Client: My target is an MmcQ-like protein from Gammaproteobacteria. What site does my nanobody address?

Target: MEQVHLEHYLHNLKAAQQDYPFGPDVLVYKVMGKMFALLTKNEAGCSVNLKAQPSDVEVLVDEFMAISPGYHMNKRHWITVKLKGDVPAGMIENLAGQSYALVVSKLTKKLQLELDELAYIGKE

Starting nanobody: QVQLVESGGGLVQAGGSLRLSCAASRRLINLRVTAWFRQAPGKEREFVAKIKWYDGSTTYGDSVKGRFTISRDKGKNTVYLQMDSLKPEDTAVYYCAALVIYERGSRQNFTIYWGQGTQVTVSS

Predicted structure:
């Protein structure tokens, strides 16, 4: 999967905000102040850290060469996916969408309502 | 449409054995991994064992290593968990999960199916 295609996908998730806390090689994506994706570029290529259910982490890790437990993250709740490898682009998008949905599901009800309200305002 | 069905649970004395089965309601195409998890009351869901369908390789949780054996029957698309030397600490609801890769159009995606669970109770 090309990096620019994943960036486009992440950017178009509802109320997603991009940040560069460690310079242009590390892109952080947040929804309502909570991180759901971390995109890293280096000499070895591009990878994305995504949140996942612990049971899903166990099933996915070791089945795909390009999926490993989250680097510098809670390994029970995060995965690292190399964009170039044995994970299809459609699956990477699915995992990214699931990370977003999981983070949203853990927001307070107040924040979830605020998130819904932003969508209606933004479509003016 | 697809349902995983666990069977073989029940009441057994400490030191005894049980064999769990996990079968799908219909044949799963491109089945990659079948795994067992368990959850005791008031505890988080715990990984028990997994088997990769491609090469039959297995992985076990530390608490069951040497006592439990996961196996498959490719002809029946069924996975078994042989549980020997059972302890009261093995008392839990046991769930199976299956990672399936499928195609829609020219894009690949994935799903993880879950069973309803089967109770295993080990009396002292």
């Amino acid at each position: 999967m090309e990096q620019v295609h994943l960036e486009h996908y992440l950017h178009n998730l509802k109320a997603a905000q991009q940040d560069y806390p460690f310079g242009p090689d590390v892109l952080v994506y947040k929804v309502m102040g909570k991180m759901f994706a971390l995109l890293t570029k280096n000499e070895a290529g591009c990878s994305v850290n995504l949140k996942a259910q612990p049971s899903d982490v166990e099933v996915l890790v070791d089945e795909f060469m390009a999926i490993s437990p989250g680097y510098h993250m809670n390994k029970r709740h995060w995965i690292t996916v190399k964009l170039k490898g044995d994970v299809p682009a459609g699956m990477i998008e699915n995992l990214a969408g699931q990370s977003y949905a999981l983070v949203v599901s853990k927001l307070t009800k107040k924040l979830q309502l605020e998130l819904d309200e932003l969508a209606y305002i933004g479509k003016e | 449409q697809v349902q995983l069905v666990e069977s073989g649970g029940g009441l057994v004395q400490a030191g005894g054995s049980l064999r769990l089965s996990c079968a799908a309601s219909r044949r799963l195409i491109n089945l990659r991994v079948t795994a067992w998890f368990r959850q005791a009351p008031g505890k988080e869901r715990e990984f028990v064992a997994k088997i990769k369908w491609y090469d039959g390789s297995t992985t076990y949780g530390d608490s069951v290593k040497g006592r439990f054996t996961i196996s498959r029957d490719k002809g029946k698309n069924t996975v078994y968990l042989q549980m020997d030397s059972l302890k009261p600490e093995d008392t839990a609801v046991y769930y199976c999960a299956a990672l399936v890769i499928y195609e829609r159009g020219s894009r690949q995606n994935f799903t993880i199916y879950w069973g309803q669970g089967t109770q295993v109770t080990v009396s002292s």

Consultant: Mainly two target helices and adjoining loops, where hydrophobic Val59, Leu60, Phe64, Met91 and Leu95 lie beside acidic Glu58, Asp62, Glu63 and Glu93. Numbering is sequential along each chain, not by an antibody scheme. Every structure and outcome here is computed, and nothing is measured.

Client: In the nanobody's CDR3, what about aspartate in place of Leu99, tyrosine in place of Gln108 and arginine in place of Phe110?

Consultant: This variant ranks far worse than the start, with no reliable pose. Leu99 originally meets target Val59 and Leu60, Gln108 meets Pro88 and Met91, and Phe110 covers Met91, Asn94 and Leu95. Charges probably suit this largely oily surface poorly.

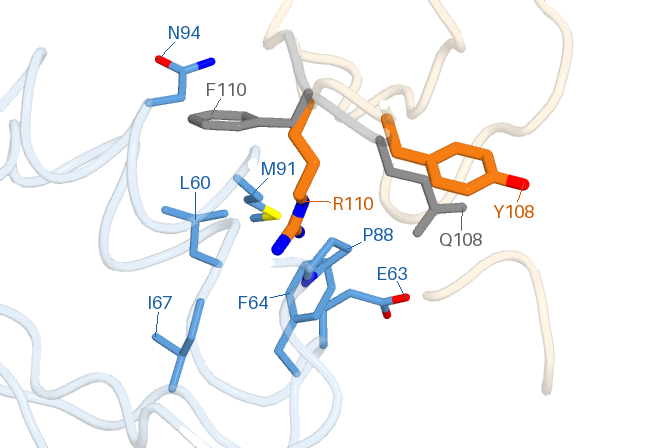
The Arg110 and Tyr108 substitutions (orange, old side chains gray) are overlaid on the starting pose near target Pro88, Met91 and Asn94 (blue). Only one of the repeated predictions is pictured each time, with dashes for its possible hydrogen bonds; the discussion ignores those that don't recur across predictions.

Client: Serine in place of Val33 in CDR1, with phenylalanine in place of Ile112 in CDR3?

Consultant: Predicted binding is far worse, and the placement is uncertain. Both original residues touch target Val59, so lost hydrophobic contact or crowding by the ring could be responsible.

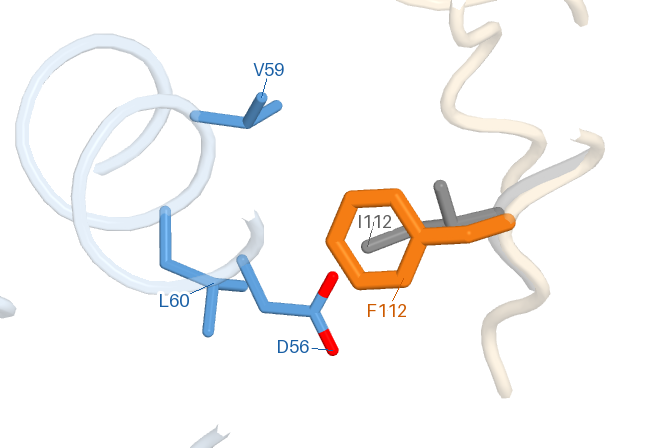
Phenylalanine replaces Ile112 near target Asp56, Val59 and Leu60.

Client: Methionine in place of Leu99 and tyrosine in place of Phe110?

Consultant: The calculation strongly disfavors them and finds no dependable pose. Both changes are conservative, which suggests that the packing around target Leu60 or Leu95 is sensitive to shape or an added hydroxyl.

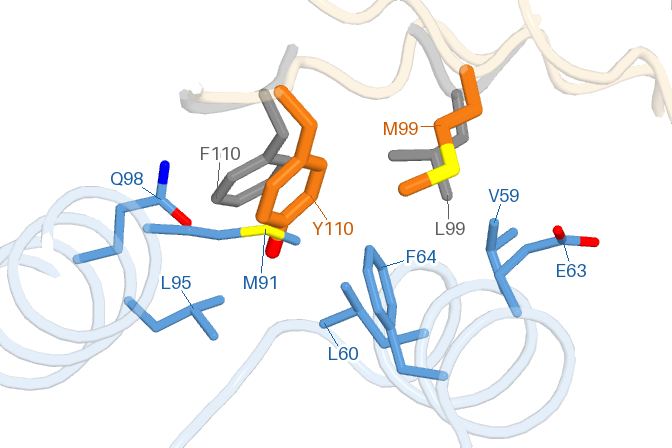
The Met99 and Tyr110 substitutions appear with target Leu60, Met91 and Leu95.

Client: Alanine in place of Leu99 and valine in place of Ile112?

Consultant: Expect a much weaker binder. Its pose is unresolved, but shortening both side chains plausibly leaves target Val59 poorly covered.

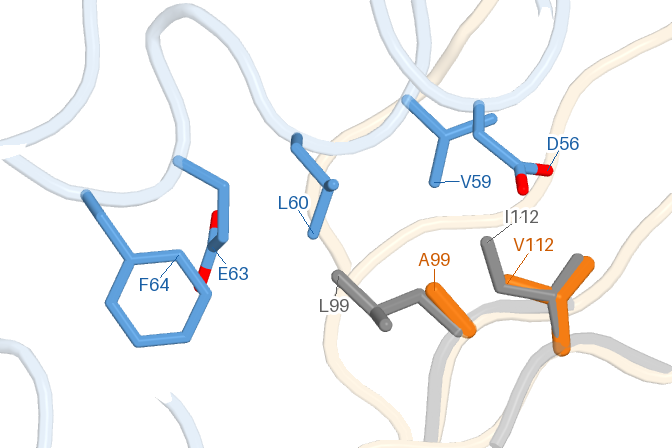
The Ala99 and Val112 substitutions are overlaid on the starting pose near target Val59 and Leu60.

Client: Within CDR3, lysine in place of Glu103 and glutamate in place of Gln108?

Consultant: This ranks better and becomes the current lead. Position 103 has no steady target contact before or after. Glu108 still rests on target Pro88, though the backbone hydrogen bond to Met91 is absent in this model. These contacts don't explain the gain.

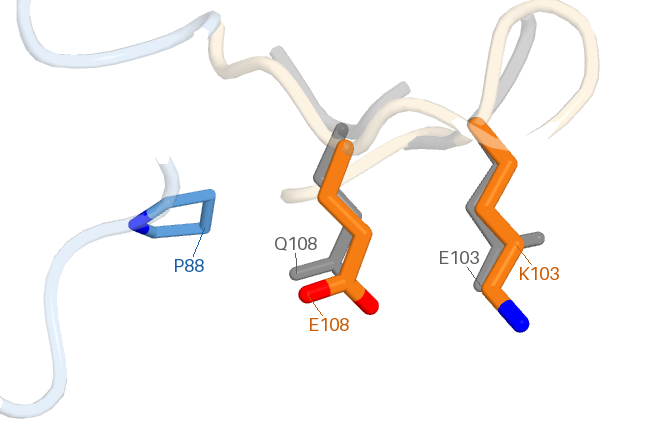
The Lys103 and Glu108 substitutions are shown with target Pro88.

Client: On that lead, phenylalanine in place of Arg107, and tyrosine in place of both Phe110 and Ile112?

Consultant: It ranks far worse and cannot be placed reliably. Phenylalanine cannot reproduce Arg107's salt bridge to target Glu93, and the tyrosines may crowd CDR3 against the helices.

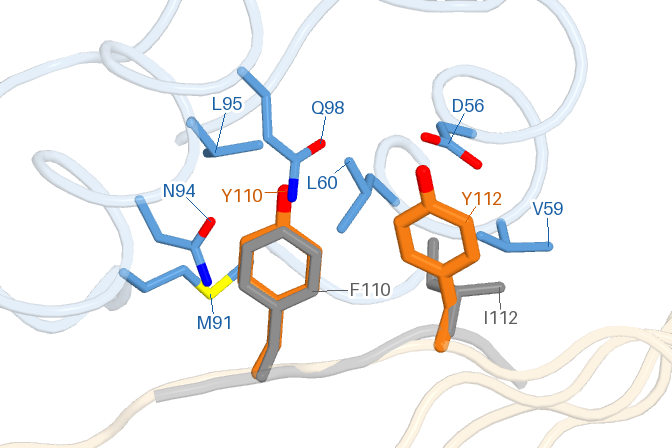
The Tyr110 and Tyr112 substitutions are overlaid on the lead's pose near target Val59, Met91 and Leu95.

Client: Methionine in place of Leu99 and threonine in place of Ile101?

Consultant: The pair is heavily disfavored, leaving no trustworthy pose. In the lead, Leu99 touches target Leu60 and Glu63, and Ile101 touches Phe64. Threonine may be too polar, although methionine is also suspect, having appeared in another disfavored pair.

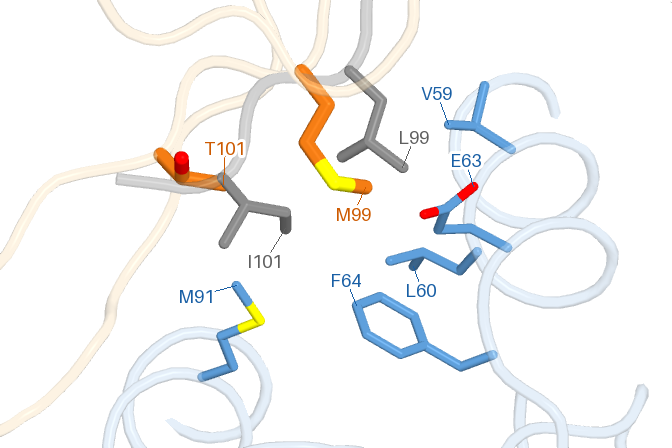
The Met99 and Thr101 substitutions appear with target Leu60, Glu63 and Phe64.

Client: Valine in place of Ile101 and tyrosine in place of Asn109?

Consultant: That is predicted to bind worse. The shorter Val101 meets target Met91 instead of Phe64. Tyr109 lies against target Gly90 and Asn94 but lacks asparagine's hydrogen bond to Asn94. Either loss could matter.

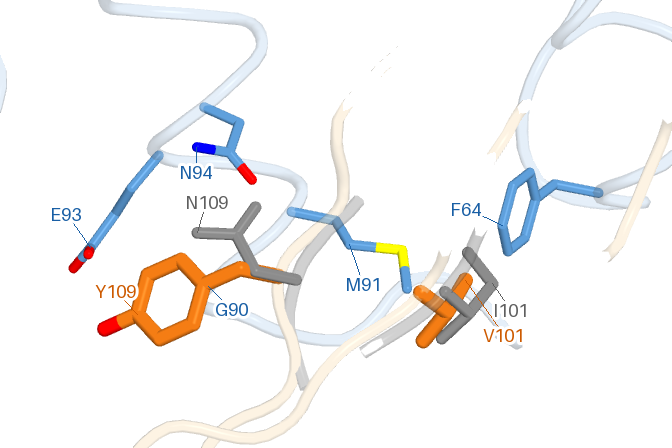
The Val101 and Tyr109 substitutions are shown with target Phe64, Met91 and Asn94.

Client: Tyrosine in place of CDR1's Arg32, leucine in place of Glu108 and arginine in place of Asn109?

Consultant: This variant ranks far worse. Tyr32 trades a salt bridge with target Glu63 for a hydrogen bond, Arg109 loses the hydrogen bond to target Asn94, and Leu108 stays on Pro88. Nanobody Lys50 and Lys52 gain bridges to Glu63, but framework contacts with target Ser55 and Glu58 are lost, suggesting a shifted fit.

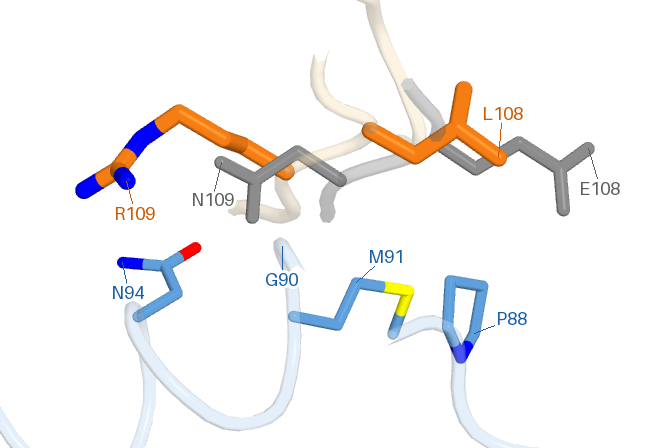
The Leu108 and Arg109 substitutions appear with target Pro88, Met91 and Asn94.

Client: Histidine in place of Arg32 and glutamine in place of Arg107?

Consultant: A much weaker binder is expected, with no settled pose. The arginines pair with target Glu63 and Glu93, so removing their charges is the likely cost.

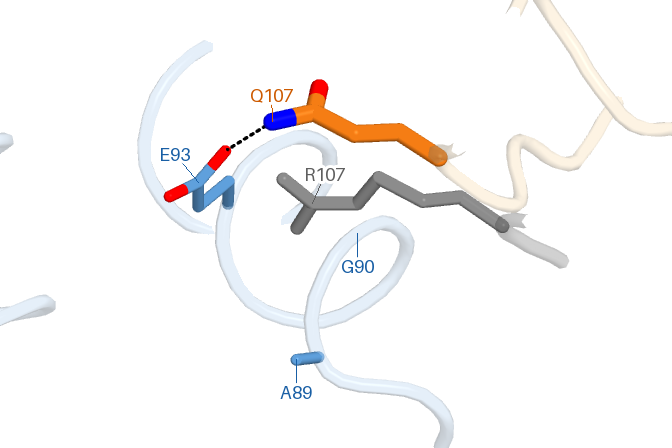
Glutamine replaces Arg107 near target Gly90 and Glu93.

Client: Aspartate in place of both Ile29 and Asn30 in CDR1, and arginine in place of Lys52 in CDR2?

Consultant: The calculation favors this variant, and all three substitutions join the current lead. Lys52 contacts target Asp62 and hydrogen-bonds to its backbone, whereas Arg52 forms a salt bridge with Glu63. That may help, though positions 29 and 30, without steady target contacts in either form, could contribute indirectly.

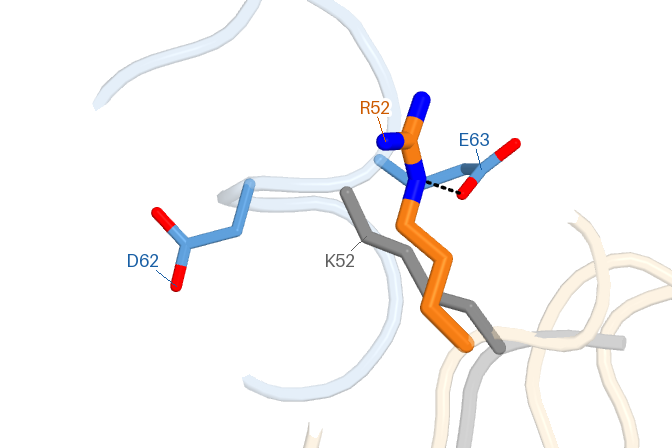
Arginine replaces Lys52 beside target Asp62 and Glu63.

Client: Aspartate in place of Glu108 and tryptophan in place of Phe110?

Consultant: They are predicted to bind far worse. Asp108 keeps the lead's contacts with target Pro88 and Met91. Trp110 additionally reaches target Asp56, Leu60 and Gln98, while nanobody Lys50 loses its bridge to Glu58. The larger ring may gain local contact at the expense of the overall fit.

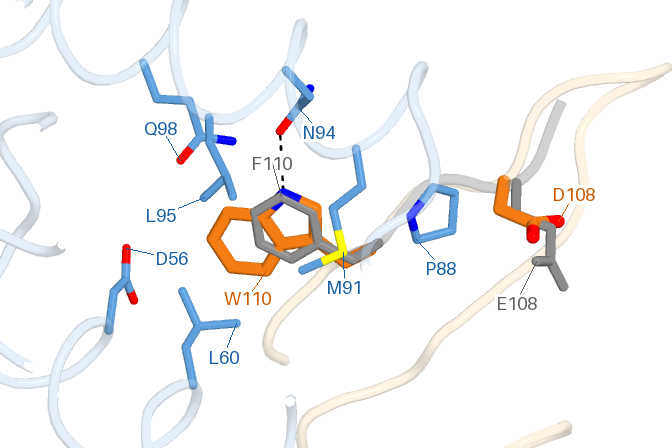
The Asp108 and Trp110 substitutions appear with target Leu60, Pro88 and Gln98.

Client: Leucine in place of Ile101 and threonine in place of Asn109?

Consultant: This is expected to be a stronger binder, and both carry forward. Leu101 preserves the contact with target Phe64. Thr109 keeps a hydrogen bond to target Asn94 and adds one to Gly90's backbone, possibly steadying CDR3, though neither substitution is tested alone.

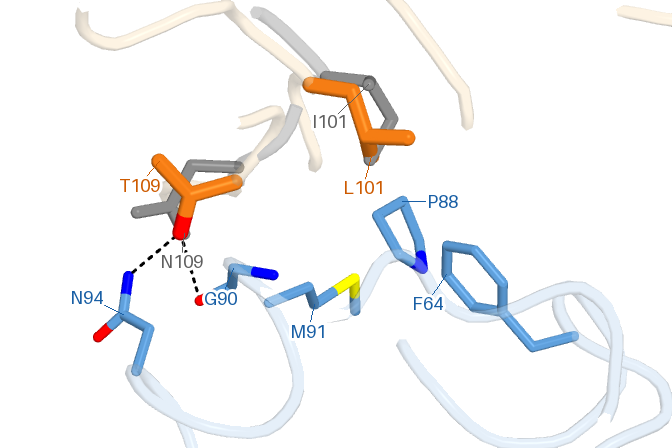
The Leu101 and Thr109 substitutions are shown with target Phe64, Gly90 and Asn94.

Client: In CDR2, asparagine in place of Lys50 and lysine in place of Arg52?

Consultant: The variant ranks far below the current lead, with no credible pose. Lys50 bridges target Glu58 and Asp62 and hydrogen-bonds to the backbones of Glu58 and Val61. Short, neutral asparagine probably cannot do that, and Arg52's bridge to target Glu63 may go too.

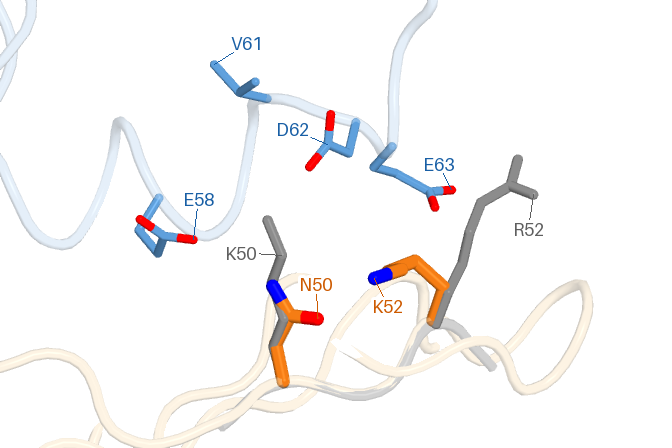
The Asn50 and Lys52 substitutions are overlaid on the lead's pose near target Glu58, Asp62 and Glu63.

Client: Lysine in place of Arg107 and alanine in place of Ile112?

Consultant: Modelled binding is much worse, and the pose is doubtful. Lysine keeps the charge but may reach target Glu93 less well, while alanine probably forfeits Ile112's packing against target Asp56 and Val59.

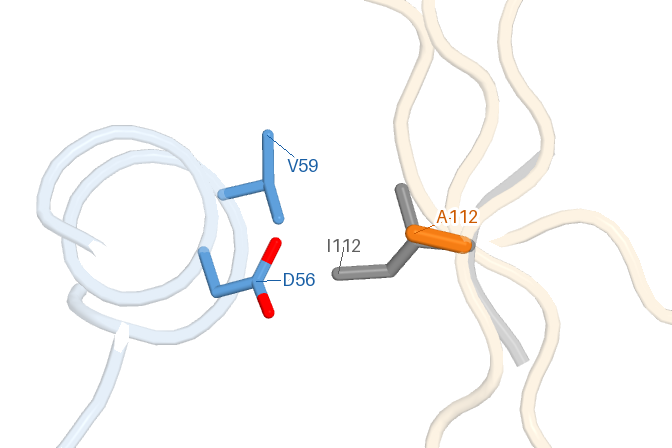
Alanine replaces Ile112, overlaid on the lead's pose near target Asp56 and Val59.

Client: Lysine in place of Arg32, serine in place of Leu101 and methionine in place of Arg107?

Consultant: These are strongly disfavored. Lys32 and Met107 still touch the target, but the salt bridges to its Glu63 and Glu93 disappear. Ser101 leaves target Phe64 and only grazes Met91, so both charge pairing and packing appear to suffer.

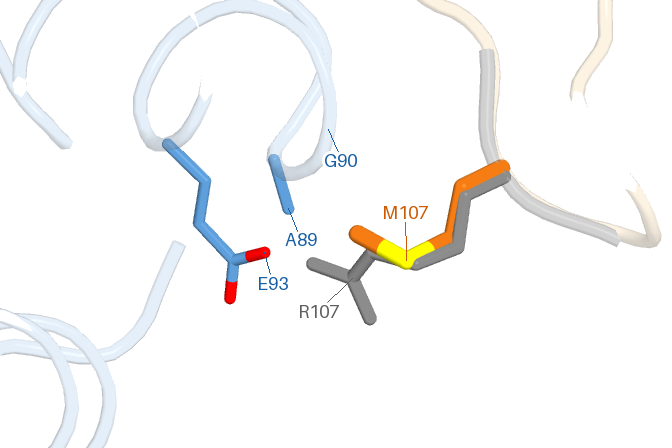
Methionine replaces Arg107 near target Ala89, Gly90 and Glu93.

Client: Glutamine in place of CDR1's Ala35, tryptophan in place of Arg52 and histidine in place of Glu108?

Consultant: That ranks far worse. Ala35 only brushes target Val59, whereas Gln35 packs there and hydrogen-bonds to Asp62. However, Trp52 exchanges the salt bridge to target Glu63 for a hydrogen bond, and His108 loses the backbone bond to target Met91. Contacts grow around target Glu63 and Phe64 but recede at Ser55 and Glu58, as though the nanobody tilts.

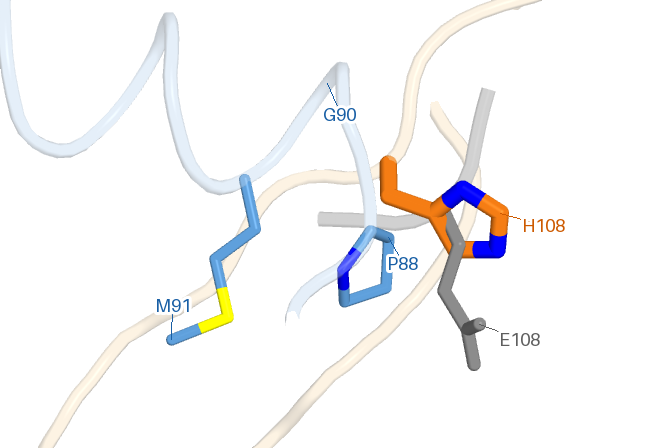
Histidine replaces Glu108 near target Pro88, Gly90 and Met91.

Client: Lysine in place of Arg32, histidine in place of Val33 and leucine in place of Phe110?

Consultant: The prediction is a far weaker binder without a reliable placement. Histidine may crowd target Val59 and Glu63, leucine may cover Met91 and Leu95 less fully, and lysine may again miss the Glu63 bridge.

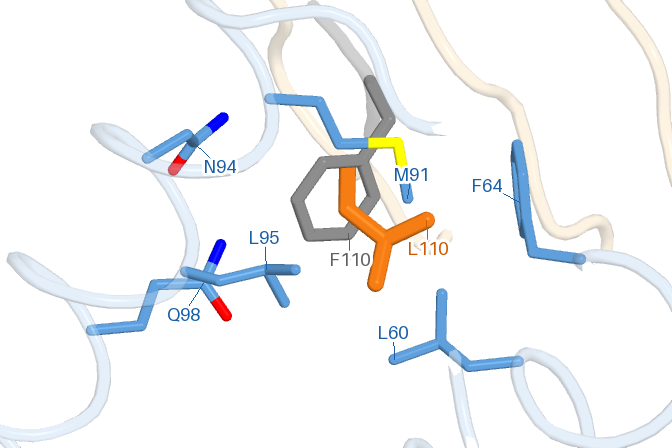
Leucine replaces Phe110, overlaid on the lead's pose near target Met91, Asn94 and Leu95.

Client: Which design is best overall?

Consultant: The lead carrying Asp29, Asp30, Arg52, Leu101, Lys103, Glu108 and Thr109. It ranks far better than the start and has a confidently predicted interface.

Final nanobody: QVQLVESGGGLVQAGGSLRLSCAASRRLDDLRVTAWFRQAPGKEREFVAKIRWYDGSTTYGDSVKGRFTISRDKGKNTVYLQMDSLKPEDTAVYYCAALVLYKRGSRETFTIYWGQGTQVTVSS

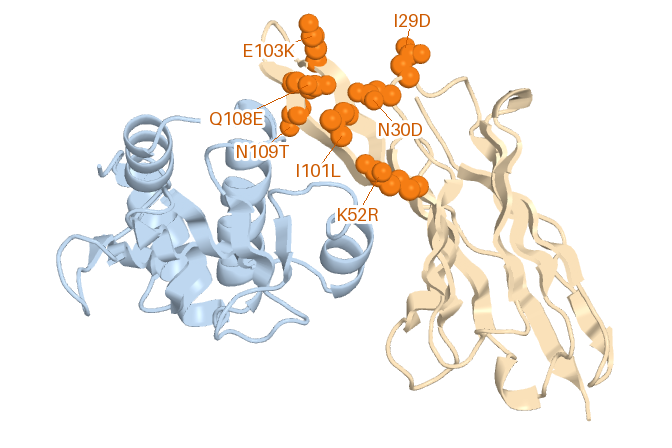
The final complex shows the target in pale blue, the nanobody in pale orange and the substituted side chains as orange spheres.

Client: So what does this target want from a binder?

Consultant: The predictions favor closely fitted hydrophobic side chains bordered by positive charges, although grouped substitutions leave individual roles inferred. Nanobody Val33, Leu99, Ile112 and framework Phe37 gather around target Val59, while Leu101 meets target Phe64 and Phe110 covers target Met91 and Leu95.

Around them, long basic side chains suit the target's acids: nanobody Lys50 for Glu58 and Asp62, Arg32 and Arg52 for Glu63, and Arg107 for Glu93. A small hydrogen-bonding residue appears to suit position 109.

The calculation disfavors variants that remove those salt bridges, put polar groups into the hydrophobic patch, or enlarge or shrink its side chains, even when new contacts appear.